A binder aimed at this face of bacterial single-stranded DNA-binding protein has to deal with very mixed chemistry. Arginines, lysines and acidic residues lie among exposed aromatic rings and small side chains, mostly on β-strands, so charge, hydrogen bonding and packing all have to be satisfied in close quarters.

Target: MRGYSKVIIMGNLTRDPELKYLPSGTAVTSFTVAVSRNYVLQSGEQREETSFFSVIVWGKQAENCNQFLKKGSPVFVDGRLRQRSWEDKDGQRRSVVEIVGFTVQFLGGRPSPEQEFEEQEEIPLPEEELPF

Starting nanobody: QVQLQESGGGLVQPGGSLRLSCAASGLELPLYDASWYRQAPGKERELVATTNAQTGSTQYADSVKGRFTISRDNAKNTVSLQMNSLKPEDTAVYYCNLYEATYVLEKEYWGQGTQVTVSS

Co-folded model of the target and the binder:
Amino acid sequence: MRGYSKVIIMGNLTRDPELKYLPSGTAVTSFTVAVSRNYVLQSGEQREETSFFSVIVWGKQAENCNQFLKKGSPVFVDGRLRQRSWEDKDGQRRSVVEIVGFTVQFLGGRPSPEQEFEEQEEIPLPEEELPF
Amino acid sequence: QVQLQESGGGLVQPGGSLRLSCAASGLELPLYDASWYRQAPGKERELVATTNAQTGSTQYADSVKGRFTISRDNAKNTVSLQMNSLKPEDTAVYYCNLYEATYVLEKEYWGQGTQVTVSS
């Protein structure tokens, strides 16, 4: 059975993006988006909930994200979910769910003249370059 | 700058309880897996308990299952370890550990430790 996932979020970066280049020369950037919502309980009490989502992008979009986003930058992300699991150096099983960004729109009002909102082709992770 | 400060250690009789606390500053706790490790004199540091940042799932060393409970309070940026039914073999320095692996970087932080002594 073929699966499907779709994720759309809008929020602010919690810290500056982090970039590396794979052995192939492909850029990879990761960043975390804080997504807040305000709601009112039946009691009338107001609450704020903030969630944190890890986003990863490849290629030209990775370079653009790293160049133009910084801590606090507002962003819109359209992508899919991906899960990674591994065993760390202490034998502990680790897992993470992250968003693979197809489209990242910079909402801070200073668009790159060369920025294009393009769907990122899915790129297989390099097996030997992951630190986990 | 990131700082982890453990507290709540001390001397306790067998069968007693202690609650350790780890206050984190300079980071956003929800991004990190949180763990407690311990090191007894002459032994290697060992994992005691861990909780996953995203799912909240927990894992415990066999020697502490049913007696210890790890928890986190993201609003207070703290991680806690409730230790019940303490035994002399639980005597150790307990360390708070925060860990995150992104595709680009690994980040790991340790506290300075707090002493727990279980003896009569």
């Amino acid at each position: 059975m073929r699966g499907y996932s779709k994720v759309i979020i809008m929020g602010n970066l919690t810290r500056d993006p982090e970039l590396k280049y794979l052995p192939s020369g492909t850029a990879v950037t990761s960043f975390t988006v804080a997504v807040s919502r305000n709601y009112v309980l039946q009691s009338g009490e107001q609450r704020e909930e903030t969630s944190f989502f890890s986003v990863i992008v490849w290629g030209k979009q990775a370079e653009n994200c790293n160049q133009f986003l910084k801590k606090g930058s507002p962003v819109f992300v359209d992508g899919r979910l991906r899960q990674r699991s591994w065993e760390d150096k202490d034998g502990q099983r680790r897992s993470v769910v992250e968003i693979v960004g197809f489209t990242v729109q910079f909402l801070g009002g200073r668009p790159s003249p060369e920025q294009e909102f393009e769907e990122q082709e899915e790129i297989p992770l390099p097996e030997e370059e992951l630190p986990f | 700058q990131v700082q982890l400060q453990e507290s709540g250690g001390g001397l306790v009789q067998p069968g007693g309880s202690l609650r350790l606390s780890c206050a984190a500053s300079g980071l956003e706790l929800p991004l990190y897996d949180a763990s407690w490790y311990r090191q007894a004199p002459g032994k290697e540091r060992e994992l005691v308990a861990t909780t996953n940042a995203q799912t909240g799932s927990t894992q415990y060393a066999d020697s502490v299952k049913g007696r210890f409970t790890i928890s986190r309070d993201n609003a207070k940026n703290t991680v806690s370890l409730q230790m019940n039914s303490l035994k002399p073999e639980d005597t150790a320095v307990y360390y708070c550990n925060l860990y995150e692996a992104t595709y680009v970087l690994e980040k790991e932080y340790w506290g300075q430790g707090t002493q727990v002594t279980v003896s009569s």

Every structure and binding effect described here is a computed prediction, not a measurement. Numbering runs sequentially along each chain, with no antibody scheme. Each mutant is compared with the parent, meaning the best design so far.

Take p.Thr102Arg first. The binder's Thr102, in CDR3, only grazes the target, near Arg15, Glu18, Ser30 and Arg84. Scored computationally, the change is severely detrimental. The mutant has no reliable docked structure, so there are no new contacts to read. My guess is that a long, positive side chain is hard to accommodate beside two target arginines.

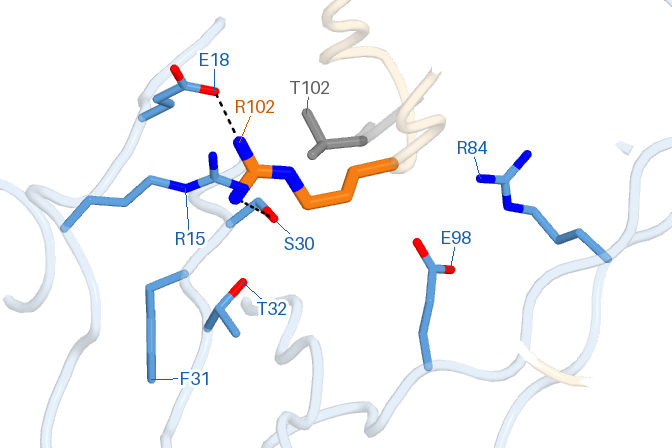
The p.Thr102Arg site, with the old side chain in gray, the new one in orange and target residues, including Arg15, Glu18, Ser30 and Arg84, in blue. Only one of the repeated predictions is pictured each time, with dashes for its possible hydrogen bonds; the description keeps to bonds found in a majority of the models.

In CDR2, p.Asn52Phe replaces an asparagine that hydrogen-bonds to the backbone of target Ser95. The change is predicted to improve binding, and this mutant becomes the parent. The new ring lies against target Gln92, which the binder's Leu47 and Thr50 also touch. Extending that packed patch seems to be worth more than the lost hydrogen bond.

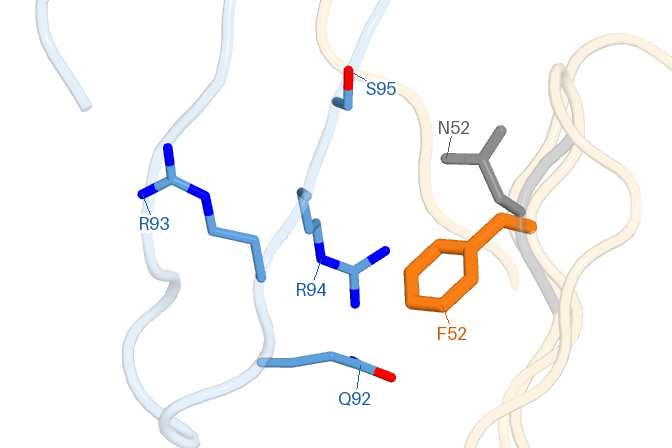
The p.Asn52Phe change beside target residues Gln92 to Ser95.

With p.Asp33Trp, the residue replaced is a CDR1 aspartate that forms a salt bridge with target Arg94. Adding this change should make binding far weaker. No convincing pose emerges. Tryptophan removes the charge partner and adds a great deal of bulk, and either could be responsible.

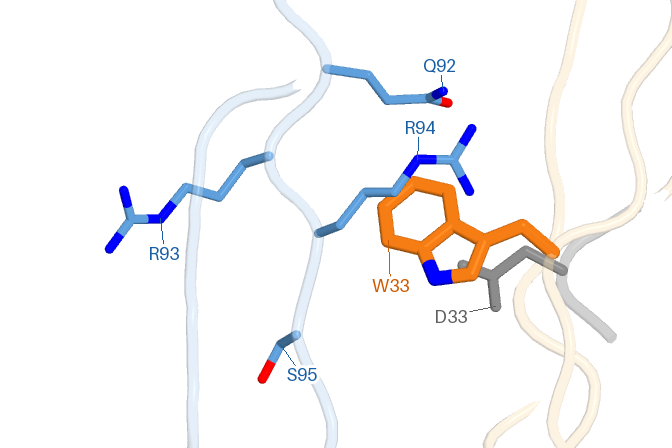
The p.Asp33Trp mutant laid onto the parent's pose, with target Gln92 to Ser95.

The CDR3 change p.Tyr99Trp swaps out a ring that rests on the same target Arg94. The computed verdict is strongly detrimental, with no trustworthy placement of the binder. Both residues are aromatic, so the wider indole or the missing hydroxyl may be the trouble.

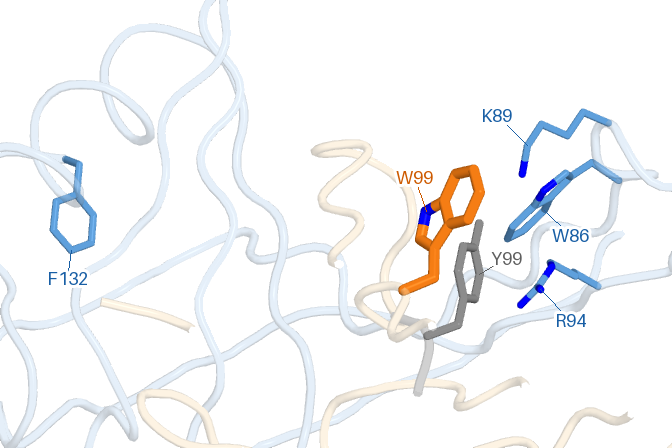
The p.Tyr99Trp change with target Trp86, Lys89 and Arg94.

Back in CDR1, p.Tyr32Arg alters a tyrosine that just brushes target Arg15. It is predicted to weaken binding. The new arginine finds no stable partner, and the loop's contacts shift: binder Leu29 now packs against target Thr14, Arg15 and Thr32, while binder Leu31 leaves target Phe52. That suggests the tyrosine helps hold the loop's shape.

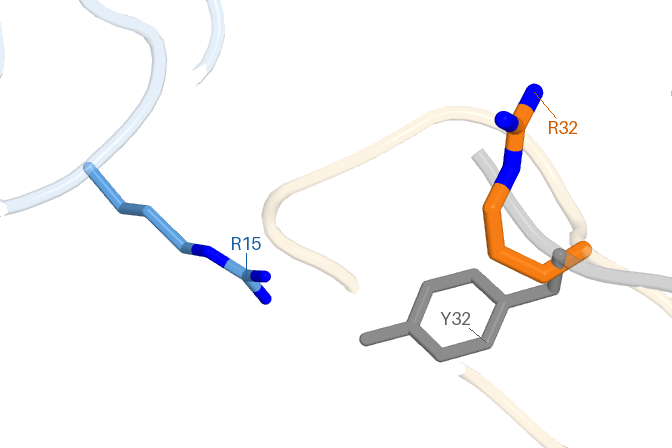
The p.Tyr32Arg change next to target Arg15.

The double mutant p.Asp33Gln/p.Ala101Tyr changes both the partner of target Arg94 and a CDR3 alanine that touches target Trp86. Together they should make binding much weaker. Gln33 packs on Arg94 and hydrogen-bonds to the target backbone at Arg93 and Ser95, while Tyr101 lies against Arg84 and Trp86. Elsewhere, binder Glu108 picks up Arg94 and Ser35 bonds to Gln92, but the hydrogen bonds from binder Tyr37 to Asp90 and from Gln54 to the Val97 backbone disappear. The interface appears to rearrange at a net cost, which I can't assign to either change alone.

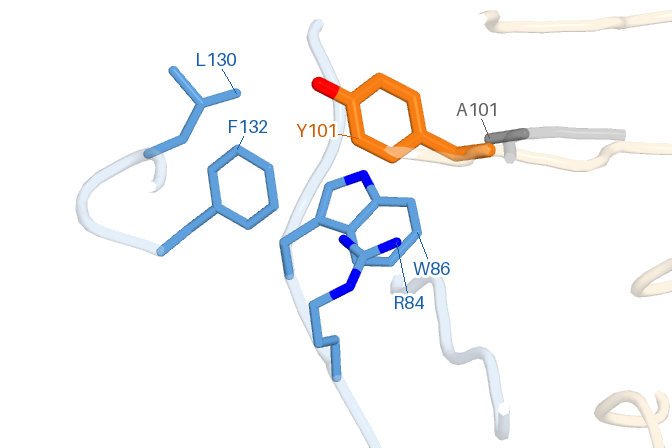
The p.Ala101Tyr change with target Arg84, Trp86, Leu130 and Phe132.

Another pair is p.Leu31Gln/p.Val104Ile. Binder Leu31 packs on target Thr32 and Phe52, and binder Val104 covers Glu18 to Lys20 and Val28 to Ser30. The modelled verdict is heavily detrimental. Gln31 gains hydrogen bonds to target Thr14 and Arg15 but loses Phe52. Ile104 keeps Val28, shifts toward Ile56 and Arg84, and takes over the backbone hydrogen bond to Lys20 from binder Tyr103. Binder Leu47 also leaves Gln92. Lost nonpolar packing and a displaced CDR3 tip are both plausible causes.

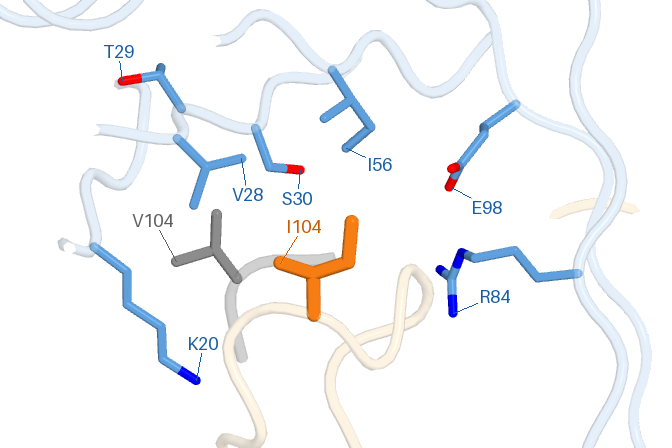
The p.Val104Ile change among target Lys20, Val28, Ser30, Ile56 and Arg84.

The change p.Thr102Trp returns to the threonine that lightly touches target Arg15, Glu18, Ser30, Arg84 and Glu98. It is predicted to weaken binding sharply, and the complex cannot be modelled with confidence. Tryptophan is neutral, so charge alone is unlikely to explain this position's intolerance. It may need something small and polar.

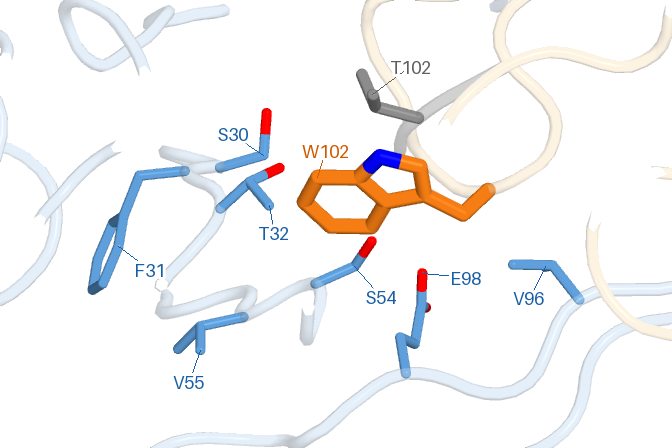
The p.Thr102Trp change near target Ser30, Thr32, Val96 and Glu98.

Next door, p.Ala101Asp replaces the alanine resting on target Trp86. Adding it should make binding tighter, and it is carried forward. Asp101 keeps the Trp86 contact and engages target Arg84 through both a salt bridge and a backbone hydrogen bond. Binder Thr102 also gains hydrogen bonds to target Glu18 and Ser30. A short acid probably pairs with the arginine while settling the neighboring loop.

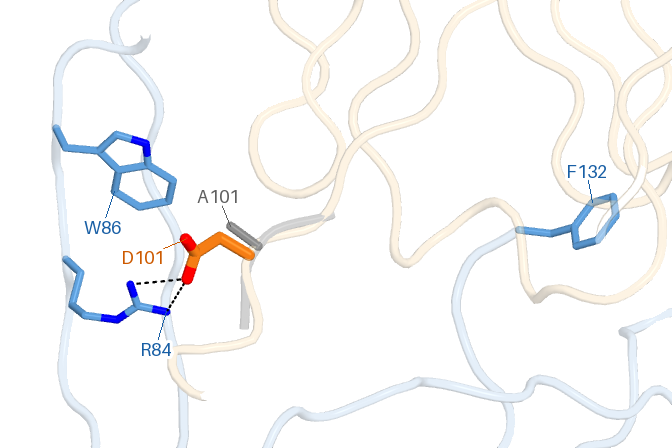
The p.Ala101Asp change with target Arg84, Trp86 and Phe132.

In p.Leu31Ile/p.Glu108Ser, the outgoing leucine packs on target Thr32 and Phe52, and the outgoing CDR3 glutamate forms a salt bridge with target Lys89. The computed verdict is beneficial, so both changes join the parent. Ile31 keeps the same partners, and Ser108 makes no lasting contact. The contacts don't explain the gain, and neither change is tested alone, but the Lys89 bridge looks dispensable.

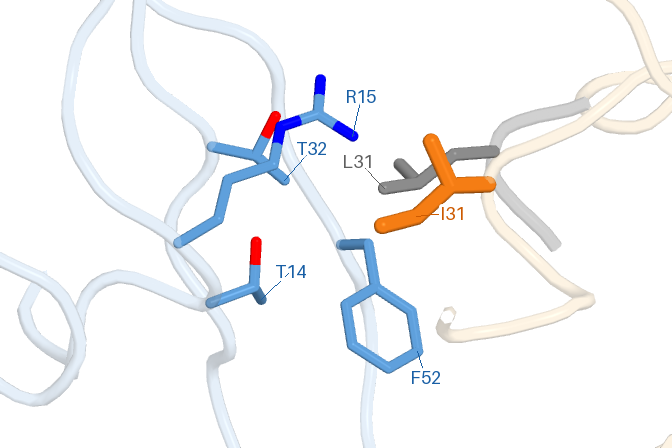
The p.Leu31Ile change with target Thr14, Arg15, Thr32 and Phe52.

The mutant p.Glu28Ile/p.Tyr99Glu replaces a CDR1 glutamate lying on target Phe52 and the tyrosine packed against target Trp86 and Arg94. It is predicted to weaken binding. Ile28 keeps Phe52 and adds target Thr14. Glu99 forms a salt bridge with Arg94, but gives up the ring's packing and sits near the like-charged target Asp88. I suspect that trade, although the isoleucine could contribute.

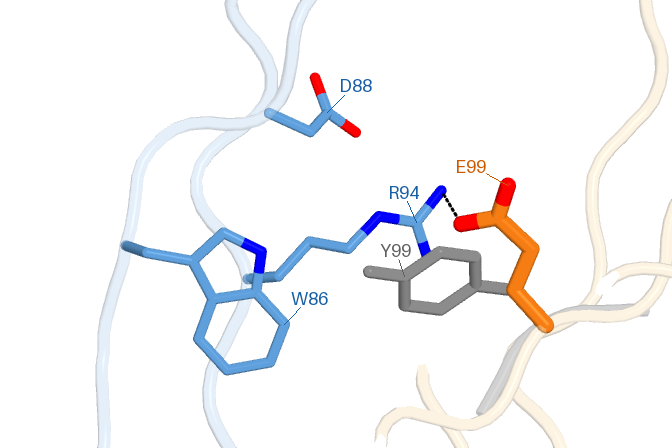
The p.Tyr99Glu change with target Trp86, Asp88 and Arg94.

With p.Asp101Tyr, the residue exchanged is the aspartate that pairs with target Arg84 and touches Trp86. This change should make binding weaker. Tyr101 packs against both residues but makes neither the salt bridge nor the backbone hydrogen bond. Those polar interactions seem more valuable here than a large ring.

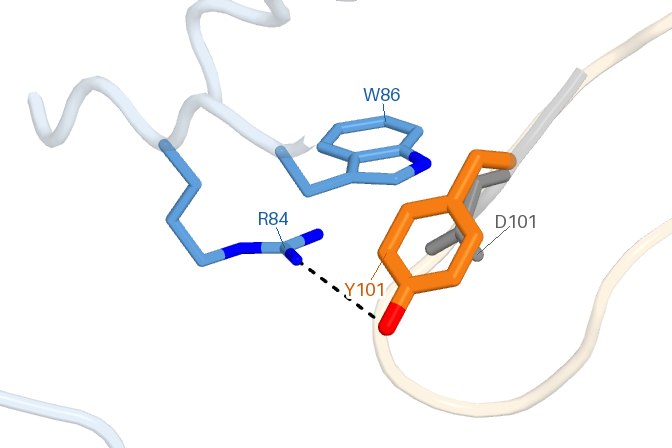
The p.Asp101Tyr change beside target Arg84 and Trp86.

The combination p.Ile31Val/p.Tyr99Trp shortens the side chain on target Thr32 and Phe52 and enlarges the one on target Trp86 and Arg94. In the model it is severely detrimental, leaving no dependable pose. Trp99 alone did the same to an earlier parent, so it is the likely cause, and we learn little about Val31.

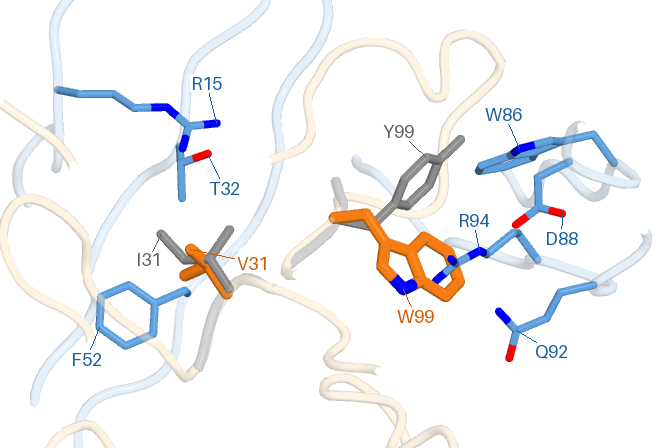
The p.Ile31Val/p.Tyr99Trp mutant laid onto the parent's pose, with target Thr32, Phe52, Trp86 and Arg94.

For p.Tyr32Ser, note that binder Tyr32 hydrogen-bonds to target Arg15 in the current parent. The change is predicted to weaken binding greatly, and no credible complex results. Serine has a hydroxyl but probably cannot reach as far. Like arginine, it also lacks the ring that may brace CDR1.

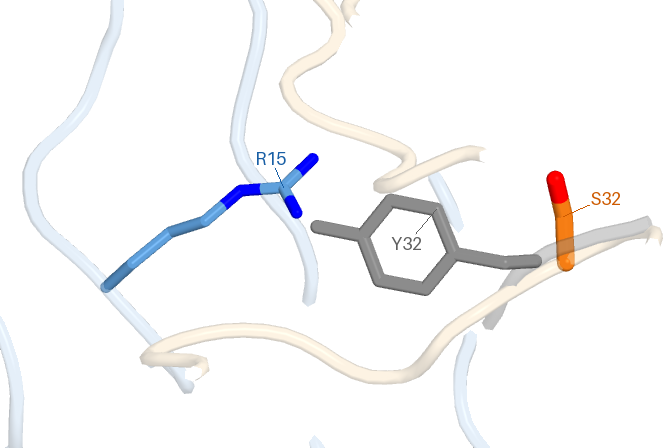
The p.Tyr32Ser mutant laid onto the parent's pose, next to target Arg15.

The change p.Thr102Val puts a methyl in place of the hydroxyl on a threonine that hydrogen-bonds to target Ser30. Adding it should make binding far weaker, and the binder cannot be placed with any certainty. Valine is almost the same size as threonine, which points to the hydroxyl itself, something arginine and tryptophan also lack.

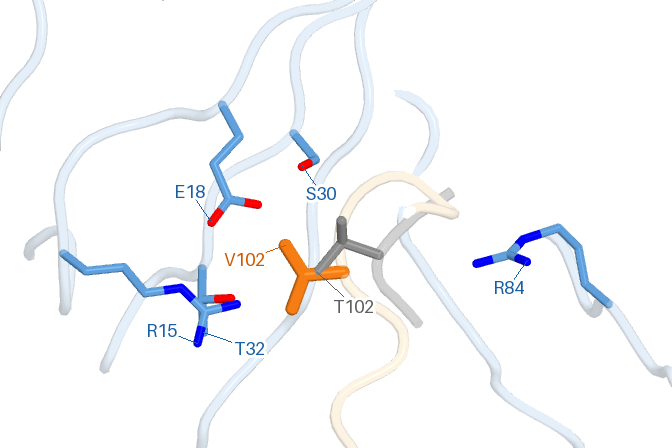
The p.Thr102Val mutant laid onto the parent's pose, with target Arg15, Glu18, Ser30 and Arg84.

The best design is therefore p.Leu31Ile/p.Asn52Phe/p.Ala101Asp/p.Glu108Ser. It has a confidently modelled interface and is predicted to bind far better than the starting nanobody.

Final nanobody: QVQLQESGGGLVQPGGSLRLSCAASGLELPIYDASWYRQAPGKERELVATTFAQTGSTQYADSVKGRFTISRDNAKNTVSLQMNSLKPEDTAVYYCNLYEDTYVLEKSYWGQGTQVTVSS

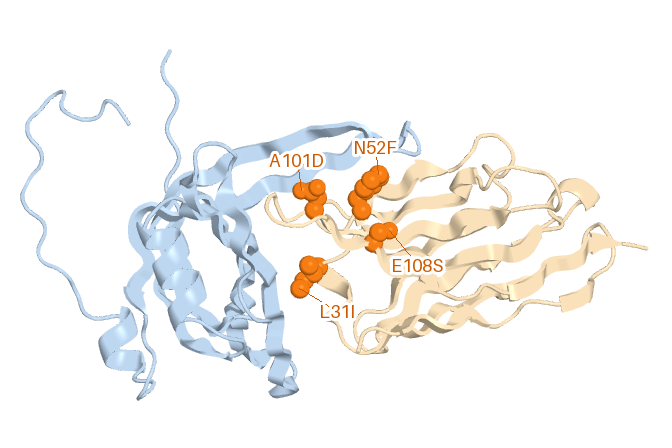
The final complex, with the target in pale blue, the binder in pale orange and side chains that differ from the start as orange spheres.

For this target, the predictions favor short acids facing its arginines: binder Asp101 at Arg84 and Asp33 at Arg94, with the untested Glu100 at Arg15. They favor threonine at binder position 102, bonding to Ser30, and tyrosines at 32 and 99, meeting Arg15 and the Trp86/Arg94 pair respectively. The preferred packing comes from a phenylalanine at binder 52 against Gln92, an aliphatic residue at binder 31 against target Phe52, and binder Tyr103 and Val104 across the strands around Lys20 and Val28.

The modelled results argue against tryptophan at binder positions 33, 99 and 102, against losing the Thr102 hydroxyl, and against replacing either of those two tyrosines. They also warn against judging a change by its new polar contacts alone, since several mutants gain hydrogen bonds or salt bridges and are still predicted to bind less well.